The starting design is an 87-residue helical minibinder set against a maltose/galactoside acetyltransferase domain-containing protein from the Terrabacteria group.

Target sequence: MQIYKTFDTLRRYWRQMRLITIRDGWKKMAFMKRHHYFASVGENCYYQSNLLPAEPFLVSFHDNVAVSAGVRIVTHSALNTVFNHAEGSDRYLCRYGRVEIGSNVYIGADAIINYGVTVGDNCIIAAGAVVTKDVPSGSVVGGVPARIIGTYEESRRKLLAFSEPYLEKGLREPCTVEEMVSCENEYPDNGIQSKENPY

Starting binder: RFDFYDFYDFLSAMFDFLYNLFNGGDFDEEDLEAFREFLRENGYDSFKEALEAQLENMSERSSDFDSSDVDLSDFSDDELFAFFRDA

Backbone model:
């Protein structure tokens, strides 16, 4: 009886331990795809995070999805345990939700995707965002809770404009340390004035 | 026993050994003894001992791990090998 609980927990811990031993995000996703961790994984997916969802079989990735370091994908809510304990009840049930990530999606470092969320095609999830609602195709979302802050196409154009002068100088990936240091950081040219003030 | 980098290096080497072994599909007692010898060279007398140590190491490093949730005392190494080949 307890043997089956032990094996389920051990399998989960084993998979988590294996995940942290593969440092390359392309190799991590290739391994997890080969071993059928997720419900489905498309082509050209990248998973740098060392955080495996509790129910990875509820998560689907379409094509060309990049999951950055520290991303947490949530597949259930155990809020019910608090209500049950507070009332001496068993009437509150655990909620599970599938997470579906569309094609051409970038998920920034340390973002959280809540259970039941669908992210559409051509989306960018900003670093640190907490996504609690579906993300429409073509959107850039950020913040806590995440809100639409731009479009995929605008981000594409900005990155191309940034890149072109360096490409003309012959810069190509992978970059040397000197090349990395020489790249300029620019304030976003969207004109939004920061309300951060004064210190 | 190990510092943080020694922990990751051993864990990685153990998984690489095991998955190279499993990828062949069939393996015999000679293959398993080679793995046991790898474990002894790293200070473990058995796969169970090595696995228990790694679960404890993870428990110290992550609140997502609780080594007390897993009791391996009644399992042989062979039972654990069979389980993880299918995991």

Structures and changes in binding alike are computational predictions, with none measured experimentally.

The binder wraps around a helix near the target's N-terminus. Binder helix 1 covers target W14, M17, R18, I20 and T21, helix 3 lies against target L10, Y13 and W14, a long loop runs past target Y13, and helix 4 meets target F7, L10 and R11. Substitutions are always in the binder, and each round begins from the best design so far, the parent sequence.

## Round 1

Predicted engagement of the target by the F65Y/D69L/F84L/A87Q variant intensifies. At the binder's C-terminus, alanine only grazes the target, whereas Q87 hydrogen-bonds to target R11 and R15 and makes a backbone hydrogen bond with target Y37. In the loop, Y65 adds a hydrogen bond to target Q16 but leaves target M17, and L69 gives up the hydrogen bond to target Y13. L84 still rests on target L10 and W14.

Binder D16 loses its salt bridge to target R18, and binder Y19 its hydrogen bond to target W14. The new polar contacts may outweigh these losses, though no substitution is isolated. All four are carried forward.

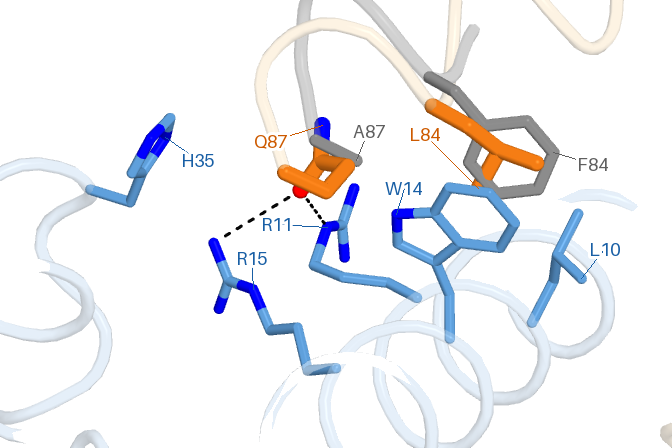
A87Q and F84L near target L10, R11, W14, R15 and H35, with old side chains gray, new ones orange and target residues blue. Here and below, any dashes link polar atoms that lie close in one sampled model; the text counts only contacts that most of the models share.

## Round 2

In the L11H/F15G variant, predicted recognition of the target is much poorer. In helix 1, L11 covers target M17 and I20, and F15 spans target W14, M17, R18 and T21. Histidine only brushes target T21, and glycine offers just a backbone hydrogen bond to target R18. Stripping this nonpolar surface probably explains the loss, and the parent sequence stays.

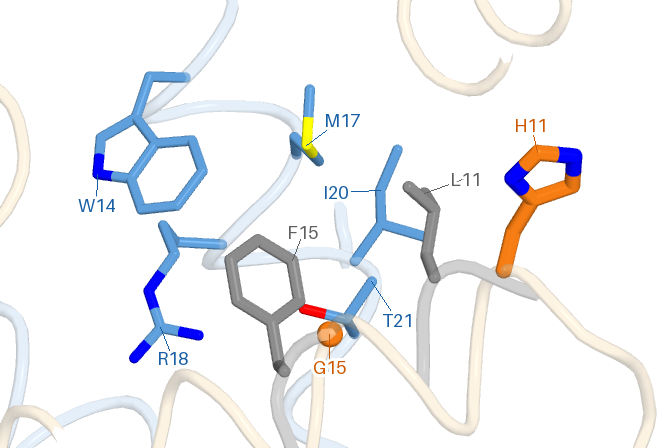
F15G and L11H beside target W14, M17, R18, I20 and T21.

## Round 3

F15Y/F47Y/F83L/L84E gives a far looser predicted binder than the parent sequence and is discarded. No reliable complex emerges. The original residues all make nonpolar contacts, with F15, F47 and L84 converging on target W14 and F83 lying against target F7, L10 and R11. Adding hydroxyls and a charge around the tryptophan could be costly, as could shrinking F83.

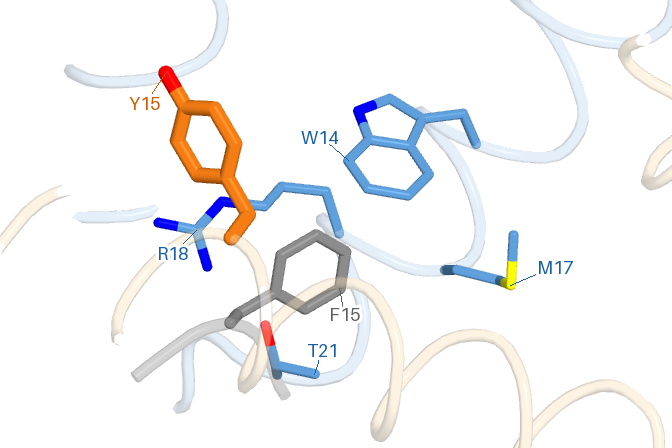
F15Y, laid onto the parent's pose, with target W14, M17, R18 and T21.

## Round 4

Modelled engagement by the F7T/F15H variant wanes, and it is set aside. Threonine loses the contact of binder F7 with target I20. H15 hydrogen-bonds to target R18 and still touches target T21, but no longer covers target W14 or M17. The hydrogen bond apparently cannot repay the combined loss of packing.

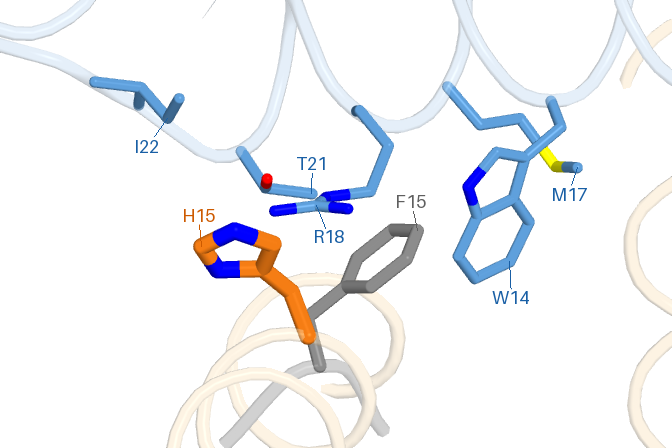
F15H with target W14, M17, R18 and T21.

## Round 5

With L72A/Q87E, computed recognition is far poorer, so the parent sequence stands. The variant cannot be placed with confidence. Glutamate might seem suited to target R11 and R15, but it lacks the hydrogen-bond donor of glutamine's amide. Loop residue L72 scarcely reaches target L10 yet might support the binder's fold, so either change could be responsible.

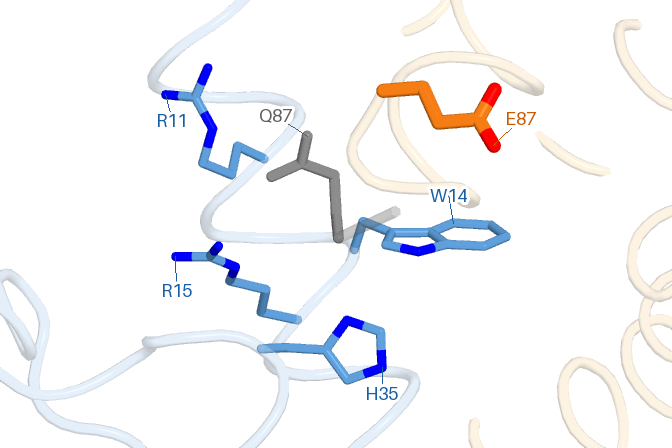
Q87E, laid onto the parent's pose, near target R11, W14, R15 and H35.

## Round 6

The Y19D/S62M variant is a tighter predicted binder than the parent sequence. Neither original residue holds a steady contact in the parent. D19 now forms a salt bridge from helix 1 to target R18, and M62 reaches from the loop onto target Q16, while binder Y65 gains target R12. Both substitutions put idle positions to use, a plausible source of the gain, and both are kept.

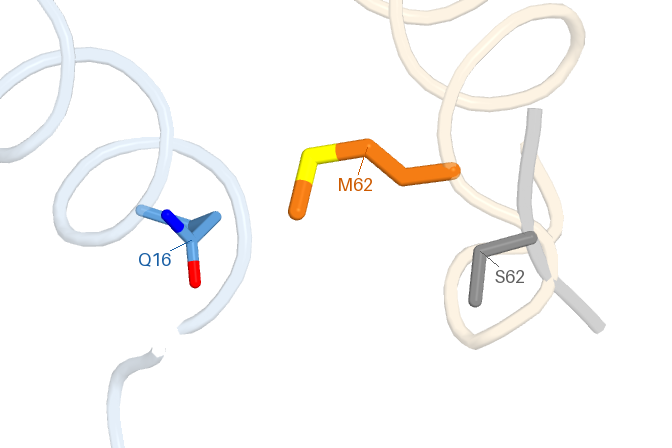
S62M beside target Q16.

## Round 7

Engagement by the L51F/F83Y variant is predicted to wane. In helix 3, F51 extends the leucine's contact with target W14 to target L10 and M17. Y83 hydrogen-bonds to the backbone of target F7 but leaves target L10 and R11, and binder Q87 loses its hydrogen bonds to target R11 and R15. Disruption around the binder's C-terminus may outweigh the broader packing, and neither change is retained.

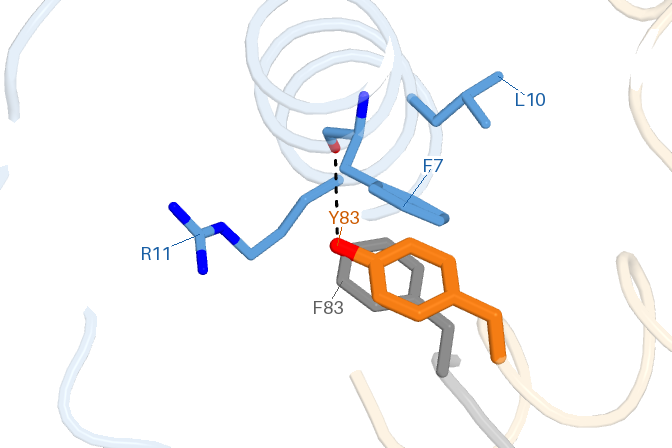
F83Y with target F7, L10 and R11.

## Round 8

In the F15S/S67T/L72Q/Q87E variant, expected recognition falls sharply, and the parent sequence remains. No dependable binding arrangement is found. Serine is too small and polar to replace F15 over target W14 and M17, and glutamate again replaces the amide facing target R11 and R15. These are likelier causes than the changes at loop residues S67 and L72, which only skim the target.

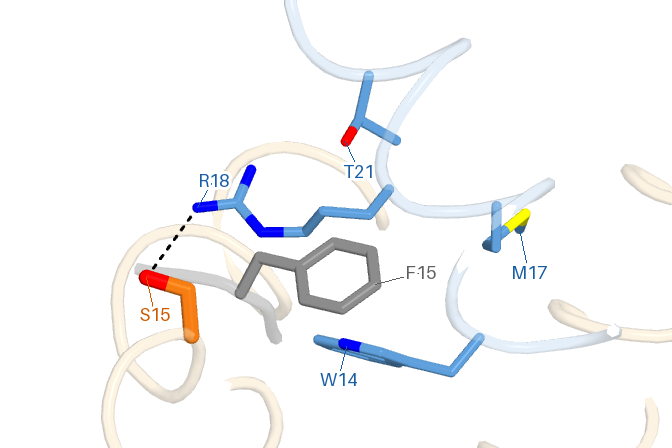
F15S near target W14, M17, R18 and T21.

## Round 9

For L18M/L51Q, the prediction is a much looser binder than the parent sequence, and the pair is dropped. Both leucines press on target W14, from helices 1 and 3, and the variant has no trustworthy docked structure. Methionine stays nonpolar, so a polar amide against the indole ring is the stronger suspect.

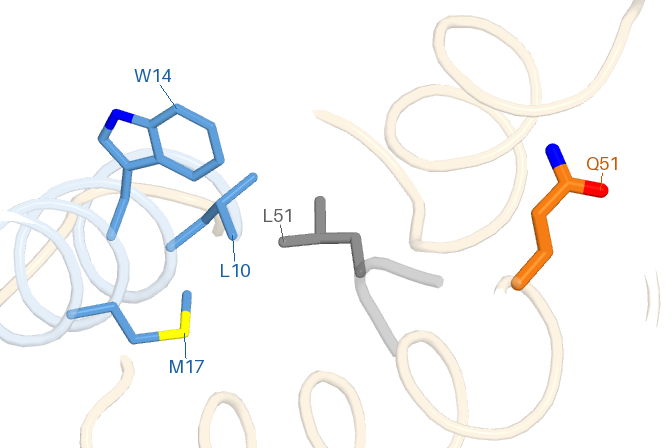
L51Q, laid onto the parent's pose, near target L10, W14 and M17.

## Round 10

Computed engagement by the Y8K/D66E/L84M/D86V variant wanes steeply, and it goes no further. Its placement is uncertain. Lysine replaces a ring lying on target I20 and T21 and brings positive charge near target R23. Binder D66 and D86 make backbone hydrogen bonds with target Y13 and H35, respectively, and L84 covers target L10 and W14. With all these sites altered, the cause is unresolved.

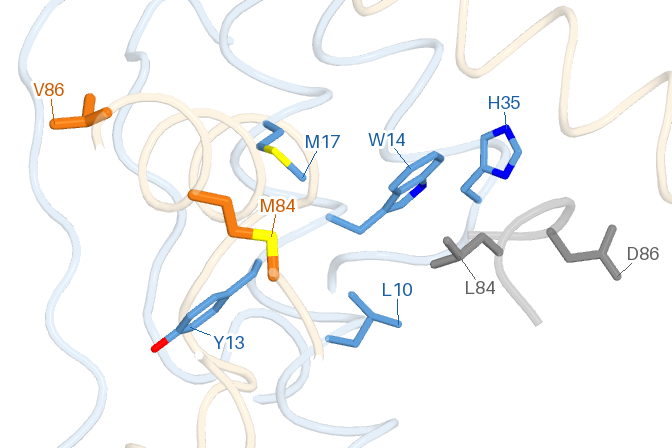
L84M and D86V, laid onto the parent's pose, with target L10, Y13, W14, M17 and H35.

## Round 11

In the F7L/Y65D variant, modelled recognition is poorer. L7 fails to hold target I20, and D65 loses the tyrosine's contacts with target R12, Y13 and Q16. Binder D64 trades its salt bridge with target R72 for one with target R12, which binder D66 also engages, while binder V70 leaves target L10 and Y13. Charge pairing seems not to compensate for the lost rings, and the parent sequence is kept.

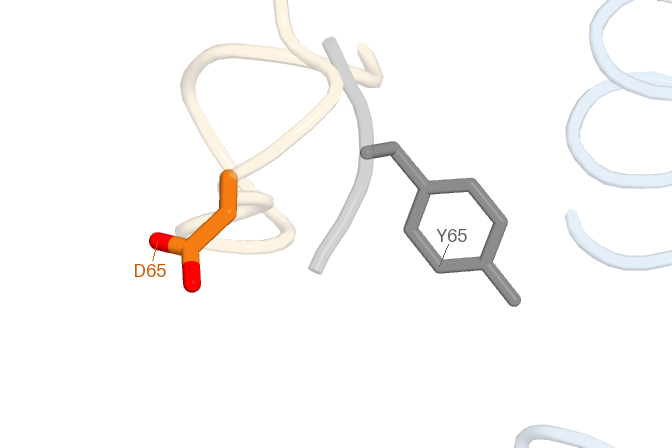
Y65D, with the old binder laid onto the new pose and no target residue close enough to be drawn.

## Round 12

L51A/F83E yields a far looser predicted binder than the parent sequence and is not adopted. No credible complex is obtained. Alanine probably leaves a gap beside target W14, while glutamate, despite nearby target R11, would put a charge against the nonpolar target F7 and L10.

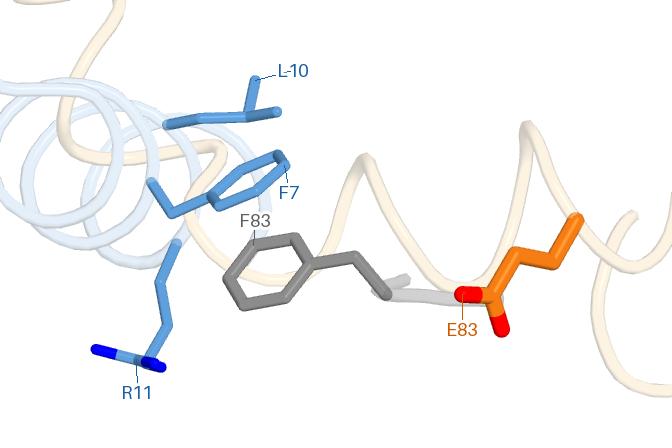
F83E, laid onto the parent's pose, with target F7, L10 and R11.

## Round 13

Predicted engagement by the N23E/Y65F/L69D/Q87H variant drops markedly, leaving the parent sequence in place. Binder position 23 has no steady contact before or after. Restoring D69 recovers its hydrogen bond to target Y13, but F65 loses target R12 and the hydrogen bond to target Q16. H87 still leans on target R11 without any of glutamine's hydrogen bonds. The pattern points to the value of Y65 and Q87, without separating them.

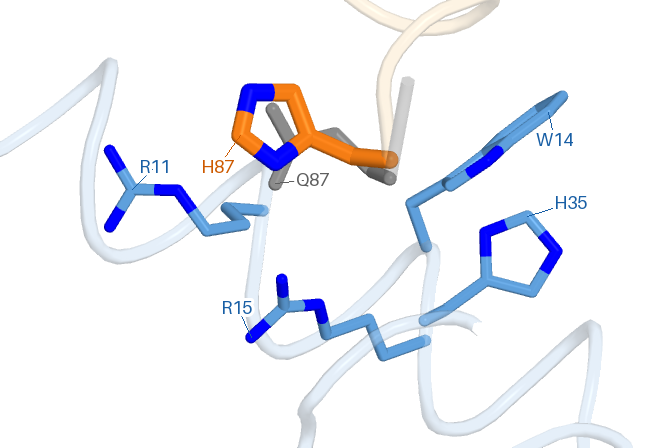
Q87H near target R11, W14, R15 and H35.

## Round 14

In the F15Q/D19N variant, recognition is expected to be much poorer. Q15 keeps target W14 and R18 but releases target M17 and T21, and neutral N19 cannot form the salt bridge to target R18. Helix 1 thus loses both packing and charge pairing, which likely accounts for the decline. Neither substitution is kept.

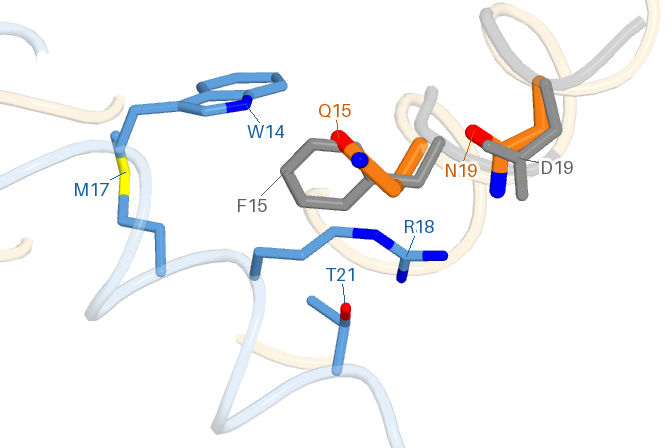
F15Q and D19N with target W14, M17, R18 and T21.

## Round 15

With R1I/M62W/Y65R/L72A, the binder is computed to be far looser than the parent sequence, which is retained. No convincing complex forms in the model. Binder R1 and L72 have little or no target contact. Tryptophan may crowd target Q16, where M62 rests, and arginine replaces the Y65 ring with a positive charge near target R12.

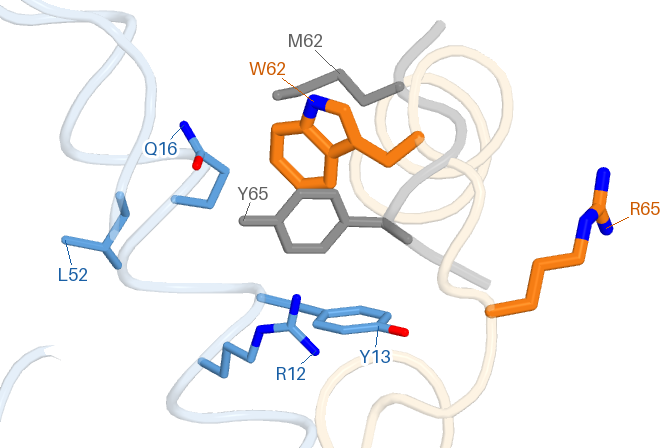
Y65R and M62W, laid onto the parent's pose, with target R12, Y13, Q16 and L52.

## Round 16

Modelled engagement by the F17P/D19Y/Y65F/Q87A variant wanes greatly, and it is discarded. Its position on the target is unresolved. The reversions at binder positions 19, 65 and 87 remove the groups that bond to target R18, Q16, R11 and R15. F17 has no steady target contact, but proline could distort helix 1.

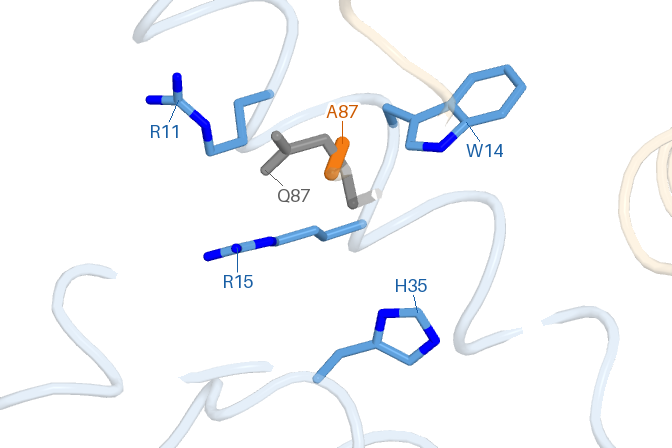
Q87A near target R11, W14, R15 and H35.

## Round 17

In the M58L/R85K variant, predicted recognition is better. L58 in helix 3 keeps target Y13 and M17 while releasing target Q16, and position 85 in helix 4 has no steady contact either way. Binder F7 and Q54 gain target M17, and binder L84 adds a backbone hydrogen bond with target W14. The substituted residues' own contacts do not explain the gain, which may reflect closer seating overall. Both changes enter the parent sequence.

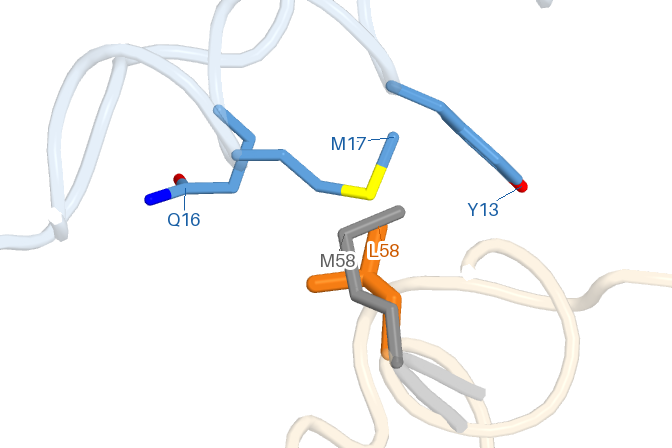
M58L with target Y13, Q16 and M17.

## Round 18

The F15M/E33A variant is predicted to be about as tight a binder as the parent sequence, which stays. M15 covers target W14, M17, R18 and T21 just as phenylalanine does, and position 33 in helix 2 makes no steady contact. Although some neighboring packing is lost, a large nonpolar side chain appears sufficient at position 15 without a ring.

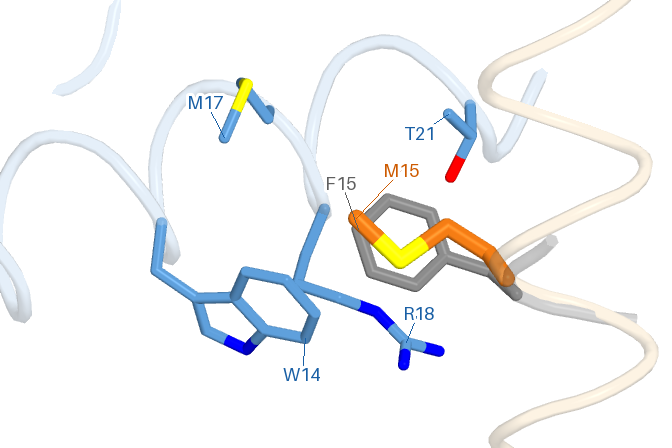
F15M with target W14, M17, R18 and T21.

## The resulting design

The best design comes from round 17 and carries Y19D/M58L/S62M/F65Y/D69L/F84L/R85K/A87Q. Its interface is modelled with confidence, and its predicted binding is far better than that of the starting design.

Final binder: RFDFYDFYDFLSAMFDFLDNLFNGGDFDEEDLEAFREFLRENGYDSFKEALEAQLENLSERMSDYDSSLVDLSDFSDDELFAFLKDQ

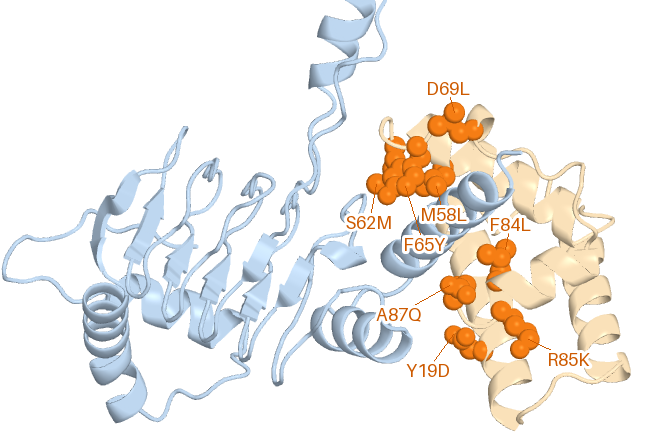
The whole final complex, with the target pale blue, the binder pale orange and side chains that differ from the start as orange spheres.

The predictions favor a nonpolar sleeve around target L10, Y13, W14, M17 and I20. Binder position 15 suits phenylalanine or methionine, supported by binder F7, Y8, L11, L18, F47 and the leucines at 51, 55, 58 and 84. Binder F83 covers target F7, L10 and R11. At the edges, the favored designs pair binder D19 with target R18, binder M62 and Y65 with target Q16, and binder Q87 with target R11 and R15.

Because the substitutions come in groups, individual preferences remain inferences. The predictions argue against small, polar or charged residues in the sleeve, particularly at binder positions 15, 51 and 83, and against replacing Y65 or Q87. Nearby target arginines do not by themselves justify an acid: the favored aspartate at position 19 adds a salt bridge without displacing an existing contact of its own, whereas variants with acids at 65, 83, 84 or 87 all have weaker predicted binding.